# Side-chain changes in a minibinder for a bacterial iron-sulfur cluster assembly accessory protein

The target was a bacterial iron-sulfur cluster assembly accessory protein.

Target sequence: MINITDRAIEEFKRILAENNKEGSGIRIFFAGSSCCGGSYRLGIVEEGETEDKVIEKDGLKIFIDPSLYEDLSEATIDYDEGFFIETK

Starting minibinder sequence: SKKVMRELRRDIKKIFRKYERKIDKVIDEDPNNKEEVERLLDEMERELEKTFRKYMKENPEDVERIKAFYFRIMYIFNRLVLKIHARLN

All structures were predicted, and computation rather than measurement decided whether each change strengthened, weakened or maintained binding.

## Valine in place of Arg72

With valine in place of Arg72, in the binder's third helix, the candidate ranked far below its parent, the starting design. The arginine had formed a salt bridge with target Glu81, which a short, uncharged valine cannot do. No reliable bound arrangement emerged, and the change was dropped.

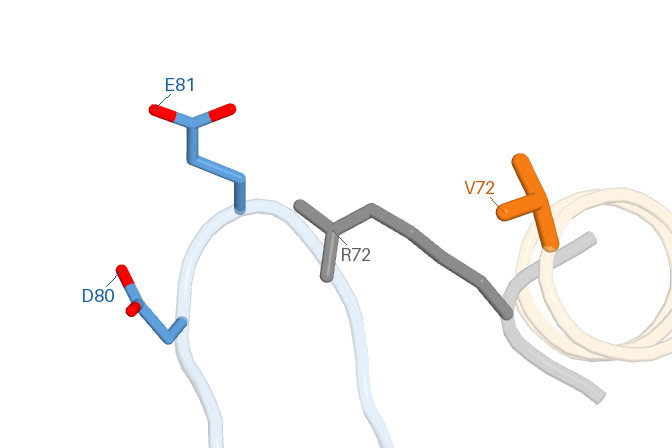
Valine in place of Arg72 near target Asp80 and Glu81, with the old side chain gray, the new one orange and target residues blue. Dashes in these pictures mark polar contacts in a single prediction; the text counts only contacts that most of the models share.

## Glutamine in place of Ala86

Glutamine in place of Ala86, late in the third helix, ranked much lower than the parent. The alanine had rested against target Asn19, with its backbone hydrogen-bonded to target Lys21. The candidate could not be placed confidently on the target, perhaps because this spot had too little room for a long side chain.

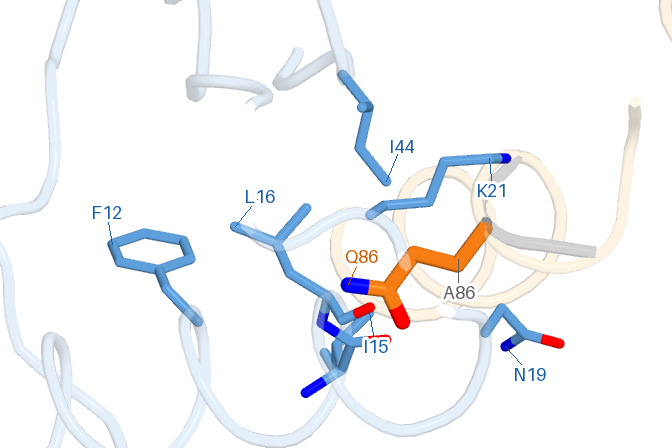
Glutamine in place of Ala86, overlaid on the parent's pose, near target Ile15, Asn19 and Lys21.

## Valine in place of Lys67 and aspartate in place of Asn78

This candidate carried valine in place of Lys67 and aspartate in place of Asn78, both in the third helix, and it fell far below the parent. Lys67 had lain against target Cys36, while Asn78 had hydrogen-bonded to the backbone of target Tyr40. Aspartate lacks asparagine's ability to donate a hydrogen bond, and valine is poorly suited to helices. With no dependable model of the complex, the loss could not be assigned to either change.

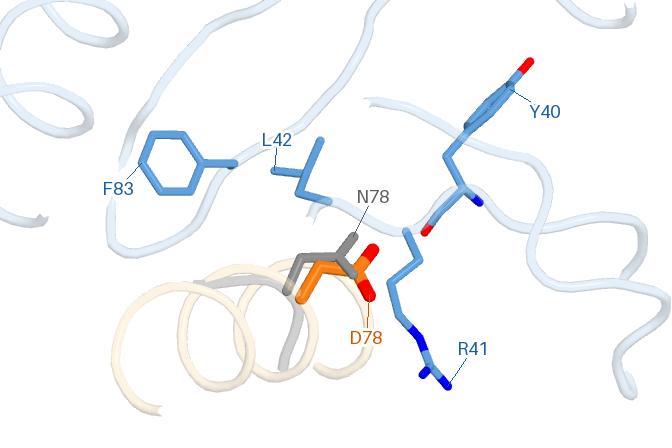
Aspartate in place of Asn78, overlaid on the parent's pose, beside target Tyr40, Arg41, Leu42 and Phe83.

## Phenylalanine in place of Tyr75

Phenylalanine in place of Tyr75, midway along the third helix, left the ranking essentially unchanged. Either ring packed against target Gly82, Phe83 and Phe84, and the main-chain hydrogen bond to Phe83 persisted. The tyrosine hydroxyl thus seemed to add little. The starting design remained the parent.

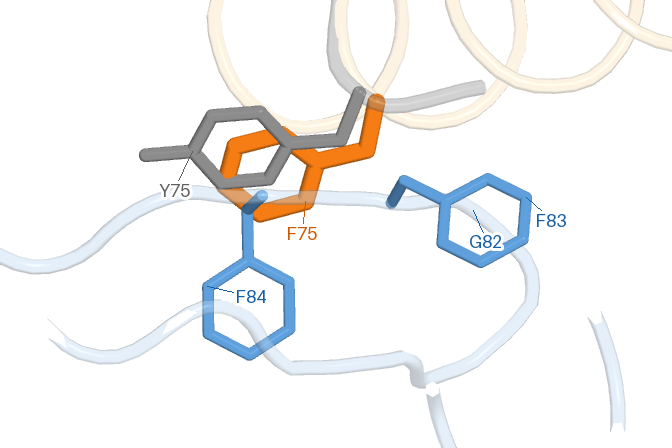
Phenylalanine in place of Tyr75 against target Gly82, Phe83 and Phe84.

## Tyrosine in place of Arg87

Putting tyrosine in place of Arg87, at the end of the third helix, lowered the ranking sharply. Both side chains only grazed target Asn19, so local contacts did not explain the result. Elsewhere, binder Glu49 stopped packing on target Cys35, and binder Leu82 on target Ile15. A backbone hydrogen bond to target Lys21 was lost at binder Ala86 and gained at Asn89, suggesting that the helix end had shifted.

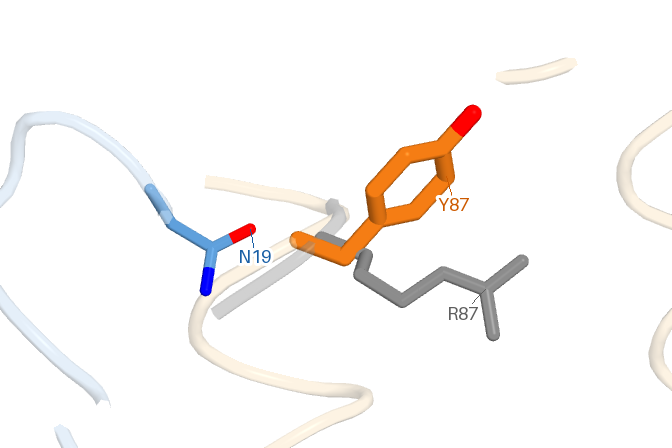
Tyrosine in place of Arg87 near target Asn19.

## Isoleucine in place of Leu41

Isoleucine in place of Leu41, in the binder's second helix, ranked higher and gave a new parent. The leucine had made no consistent contact with the target, and the isoleucine merely brushed target Arg41. Farther away, binder His85 gained a hydrogen bond to the backbone of target Ile44, while binder Glu49 lost its packing on target Cys35. The benefit may have been indirect, through a small adjustment of the helices.

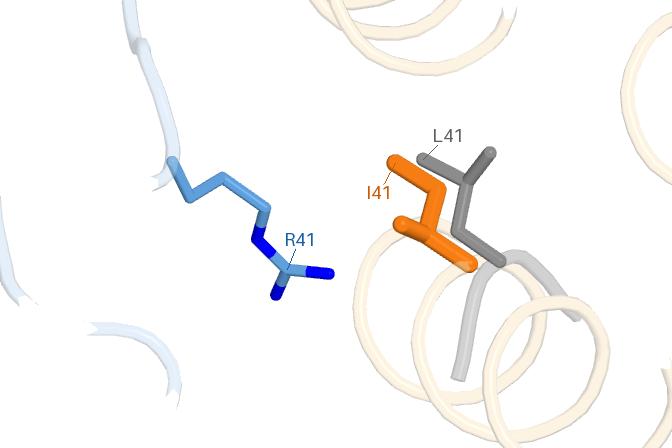
Isoleucine in place of binder Leu41 near target Arg41.

## Glutamine in place of Lys67 and isoleucine in place of Leu82

Glutamine in place of Lys67, combined with isoleucine in place of Leu82, ranked about level with the parent and was not kept. The glutamine still lay against target Cys36. Leu82, in the third helix, had occupied a hydrophobic pocket formed by target Phe12, Ile15, Ile26, Leu42, Gly43 and Phe83. Isoleucine filled it similarly, trading Ile26 for Ile44, while binder Arg72 switched its salt bridge from target Glu81 to Asp80. The pocket appeared to accept another branched hydrocarbon of the same size.

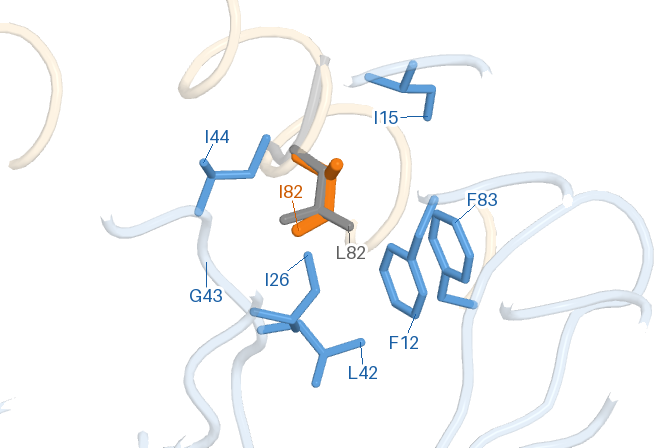
Isoleucine in place of Leu82 among target Phe12, Ile15, Ile26, Leu42, Ile44 and Phe83.

## Glutamate in place of Leu82 and isoleucine in place of His85

The ranking dropped steeply with glutamate in place of Leu82 and isoleucine in place of His85, and no convincing complex was predicted. Leu82 had filled the hydrophobic pocket, where burying a carboxylate would be costly. His85, a helical turn later, had packed on target Ile44 and hydrogen-bonded to its backbone, a bond that an isoleucine side chain cannot make. Either change, or both, could have been responsible.

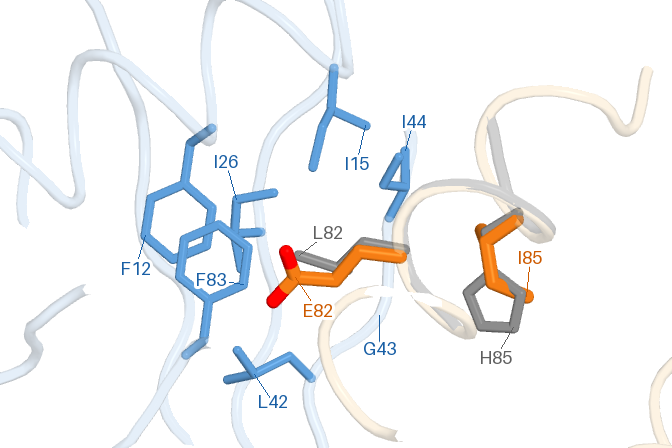
Glutamate in place of Leu82 and isoleucine in place of His85, overlaid on the parent's pose, near target Phe12, Leu42, Ile44 and Phe83.

## Valine in place of Tyr75

Valine in place of Tyr75 ranked lower than the parent. It kept the packing on target Gly82 and Phe84 and the main-chain bond to Phe83. Around it, however, binder Arg72 lost its salt bridge to target Glu81, and binder Asn78 lost a hydrogen bond to the backbone of target Phe83. A short side chain that branches close to the helix may have supported this stretch less well than a longer one.

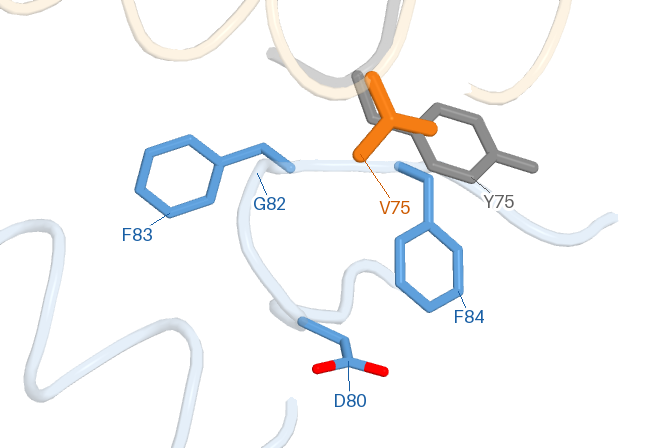
Valine in place of Tyr75 near target Asp80, Gly82, Phe83 and Phe84.

## Tyrosine in place of Arg79

A lower ranking followed from tyrosine in place of Arg79 in the third helix. The arginine had formed a salt bridge with target Glu11, hydrogen-bonded to the target's own Tyr79, and packed on that residue and Phe83. The new ring extended the packing to Glu11 and Ile15 but offered Glu11 only a neutral hydrogen bond. The salt bridge between binder Lys83 and target Glu18 also disappeared. Added packing apparently did not make up for the lost charge pairing.

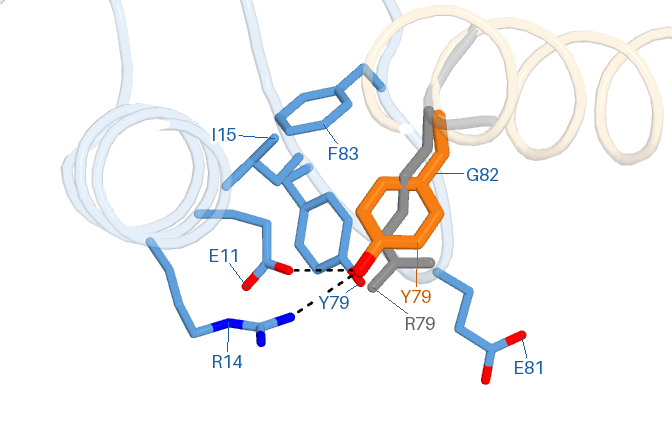
Tyrosine in place of binder Arg79 near target Glu11, Ile15, Tyr79 and Phe83.

## Methionine in place of Leu82

The candidate with methionine in place of Leu82 ranked below the parent. Methionine reached most of the same pocket, gaining target Ile44 and losing Ile15, while binder His85 ceased to pack on Ile44. Hydrophobicity alone seemed insufficient: a flexible, unbranched chain may have fitted less snugly than leucine or isoleucine.

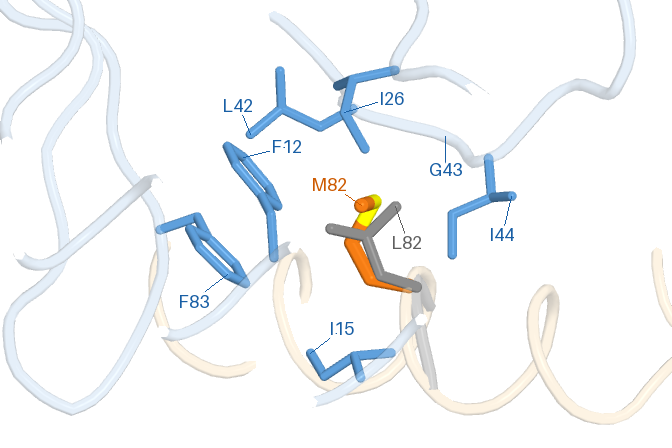
Methionine in place of Leu82 among target Phe12, Ile15, Ile26, Leu42, Ile44 and Phe83.

## Lysine in place of Arg72

Lysine in place of Arg72 also ranked lower. In this parent, the arginine paired with target Glu81 and hydrogen-bonded to the backbone of target Asp80, whereas the lysine made only glancing contact with Glu81. Binder His85 lost its bond to the backbone of target Ile44 as well. Taken with the valine result, this suggested a need for arginine's reach and broad hydrogen-bonding head, beyond its charge.

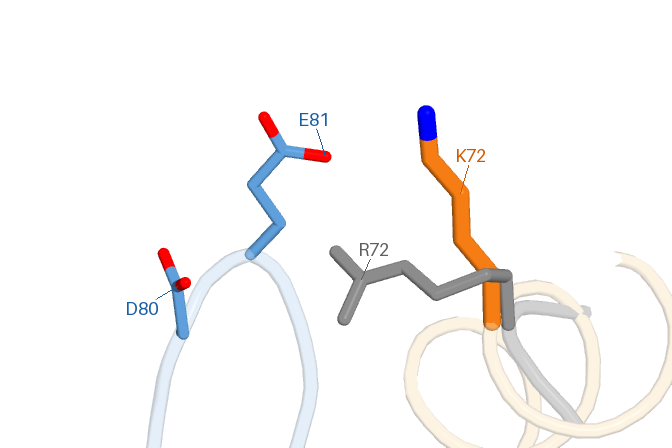
Lysine in place of Arg72 near target Asp80 and Glu81.

## Leucine in place of Ile76 and alanine in place of Phe77

Leucine in place of Ile76 and alanine in place of Phe77, neighbors in the third helix, together ranked beneath the parent. Leucine packed on target Glu81, which isoleucine had only skimmed, and neither residue at position 77 engaged the target steadily. Binder Lys83 lost its salt bridge to target Glu18, and binder His85 its bond to target Ile44. Removing the ring might have loosened the binder's own packing, but the changes were not tested separately.

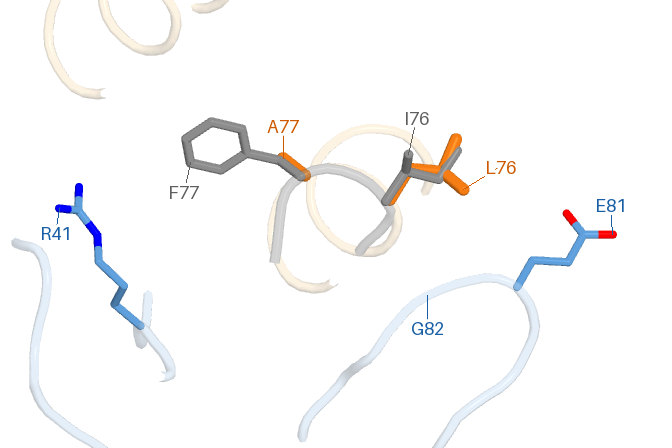
Leucine in place of Ile76 and alanine in place of Phe77 near target Arg41, Glu81 and Gly82.

## Alanine in place of Leu82

With alanine in place of Leu82, the candidate ranked far lower, and its position on the target was uncertain. A methyl group could hardly span the pocket that leucine had filled between target Phe12, Ile26, Leu42 and Phe83. This single change pointed to Leu82 as a principal anchor.

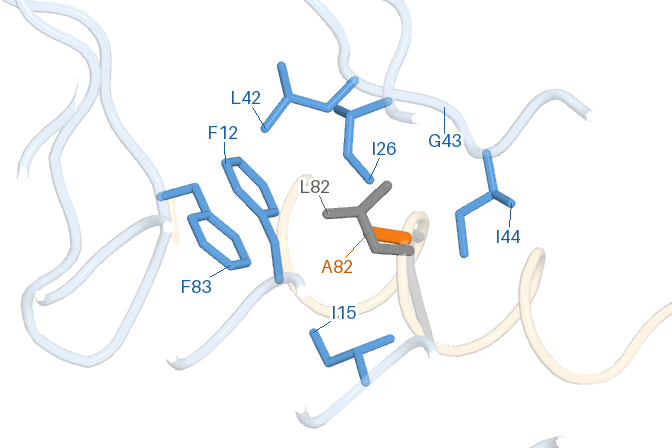
Alanine in place of Leu82, overlaid on the parent's pose, among target Phe12, Ile15, Ile26, Leu42 and Phe83.

## Glutamine in place of His85

Glutamine in place of His85 ranked above the parent and was carried forward. Like histidine, it packed on target Ile44 and hydrogen-bonded to that residue's backbone, so the contacts alone did not account for the gain. The flexible amide may have met the backbone at a better angle than the rigid ring.

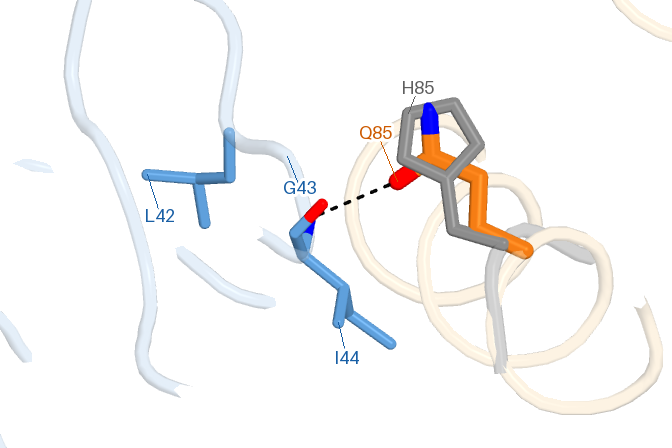
Glutamine in place of His85 beside target Leu42, Gly43 and Ile44.

## Arginine in place of Tyr75 and glutamine in place of Asn78

Arginine in place of Tyr75, together with glutamine in place of Asn78, ranked higher, and this candidate became the parent. Arginine preserved the packing on target Gly82, Phe83 and Phe84 and the main-chain bond to Phe83, and added a salt bridge to target Asp80. Asn78 had been only loosely in touch with the target in the preceding parent. The longer glutamine hydrogen-bonded to the backbones of target Tyr40 and Leu42 and packed on Leu42. Both changes plausibly helped, though this comparison could not divide the credit.

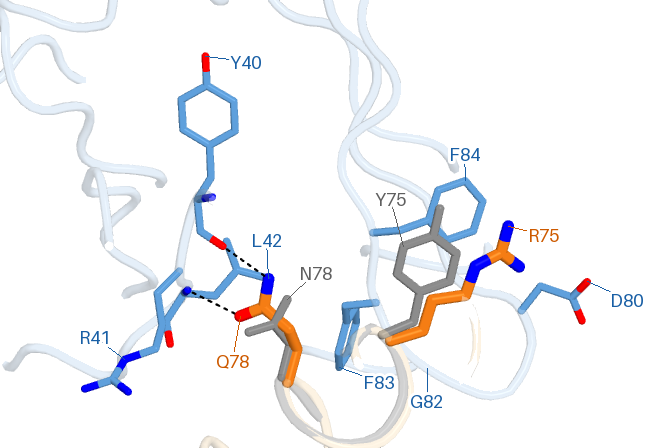
Arginine in place of Tyr75 and glutamine in place of Asn78 near target Tyr40, Leu42, Asp80, Phe83 and Phe84.

## Phenylalanine in place of Tyr70 and threonine in place of Ala86

Phenylalanine in place of Tyr70 and threonine in place of Ala86, both in the third helix, made no appreciable difference to the ranking. Phenylalanine gave up the hydrogen bond to target Ser34 but packed on Ser34, Cys35 and Cys36. Threonine packed on target Ile15, Asn19, Lys21 and Ile44, with a hydrogen bond to Asn19 replacing alanine's backbone bond to Lys21. Compact threonine seemed to fit where glutamine had not, although opposing effects of the two changes could have canceled. The parent was retained.

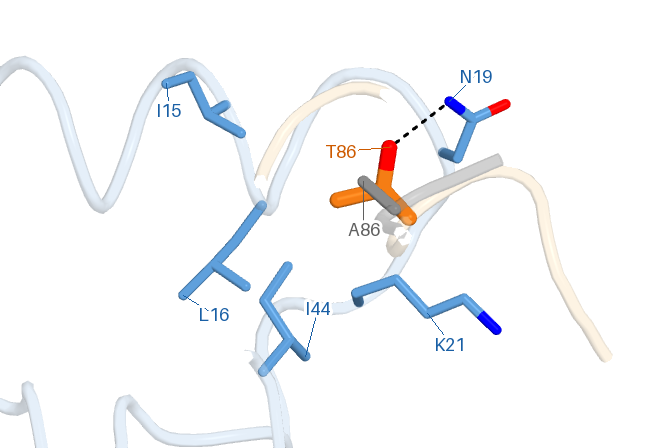
Threonine in place of Ala86 near target Ile15, Asn19, Lys21 and Ile44.

## Phenylalanine in place of Arg75

Phenylalanine in place of Arg75 lowered the ranking. The ring kept the packing on target Gly82, Phe83 and Phe84 and the main-chain bond, but the salt bridge to target Asp80 was gone. Since phenylalanine had earlier matched tyrosine, this suggested that arginine had contributed to the gain it shared with Gln78.

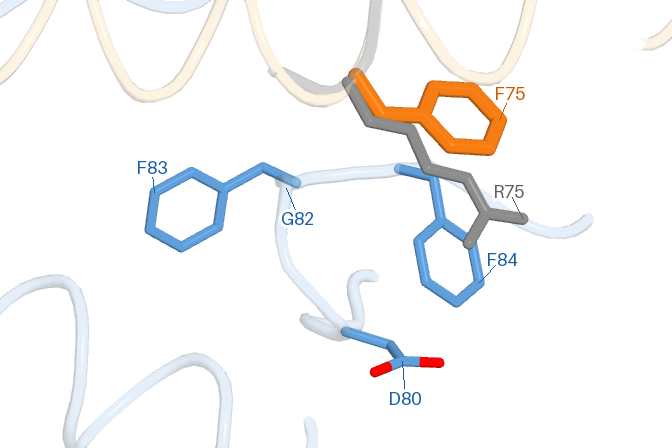
Phenylalanine in place of Arg75 near target Asp80, Gly82, Phe83 and Phe84.

## Lysine in place of Arg75

Lysine in place of Arg75 ranked on a par with the parent, which stayed in place. It made the same packing and main-chain contacts and hydrogen-bonded to the backbone of target Asp80 instead of forming a salt bridge. That particular bridge therefore seemed dispensable, provided a long, positive side chain still reached Asp80.

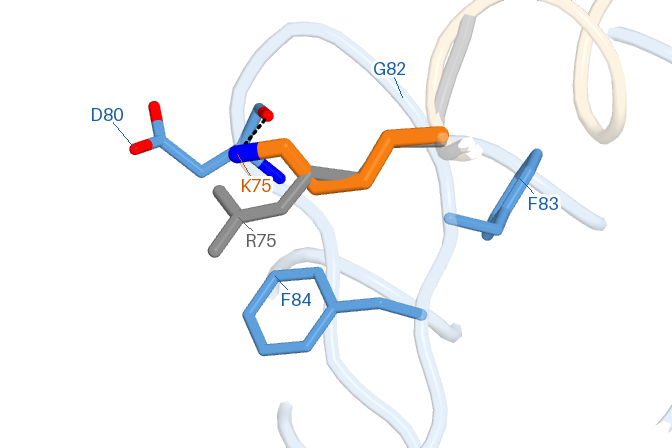
Lysine in place of Arg75 near target Asp80, Gly82, Phe83 and Phe84.

## The resulting design and the target's preferences

The best design combined isoleucine in place of Leu41, arginine in place of Tyr75, glutamine in place of Asn78 and glutamine in place of His85. It ranked far higher than the starting design, and its interface was predicted with confidence.

Final minibinder sequence: SKKVMRELRRDIKKIFRKYERKIDKVIDEDPNNKEEVERLIDEMERELEKTFRKYMKENPEDVERIKAFYFRIMRIFQRLVLKIQARLN

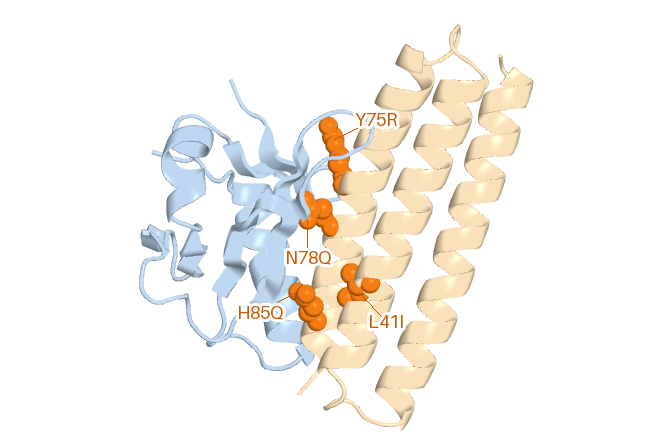
The final complex, with the target pale blue, the binder pale orange and the side chains that differ from the start as orange spheres.

The predictions favored a branched hydrophobic anchor at binder position 82, leucine or possibly isoleucine, in the pocket around target Phe12, Leu42 and Phe83. Along the same helix they favored positive side chains facing the target's acidic residues: arginine at 72 for Glu81, arginine or lysine at 75 for Asp80, and arginine at 79 for Glu11. Glutamine suited the exposed target backbone, at Ile44 for binder position 85 and probably at Tyr40 and Leu42 for position 78. Isoleucine was preferred to leucine at binder position 41, for reasons that remained unclear.

The final model also paired binder Glu38, Asp42 and Glu45 with target Arg41, and binder Lys83 with target Glu18. Binder Glu49, Arg53, Met56, Lys67, Tyr70 and Phe71 surrounded the target loop from Ser34 to Cys36. Most of these positions were never varied.

The predictions disfavored shrinking the anchor or making it methionine, replacing Arg72 or Arg79, and putting valine at 75, a long side chain at 86 or tyrosine at 87. Acidic residues at 78 and 82 and alanine at 77 also looked best avoided, though each was tried only alongside another change.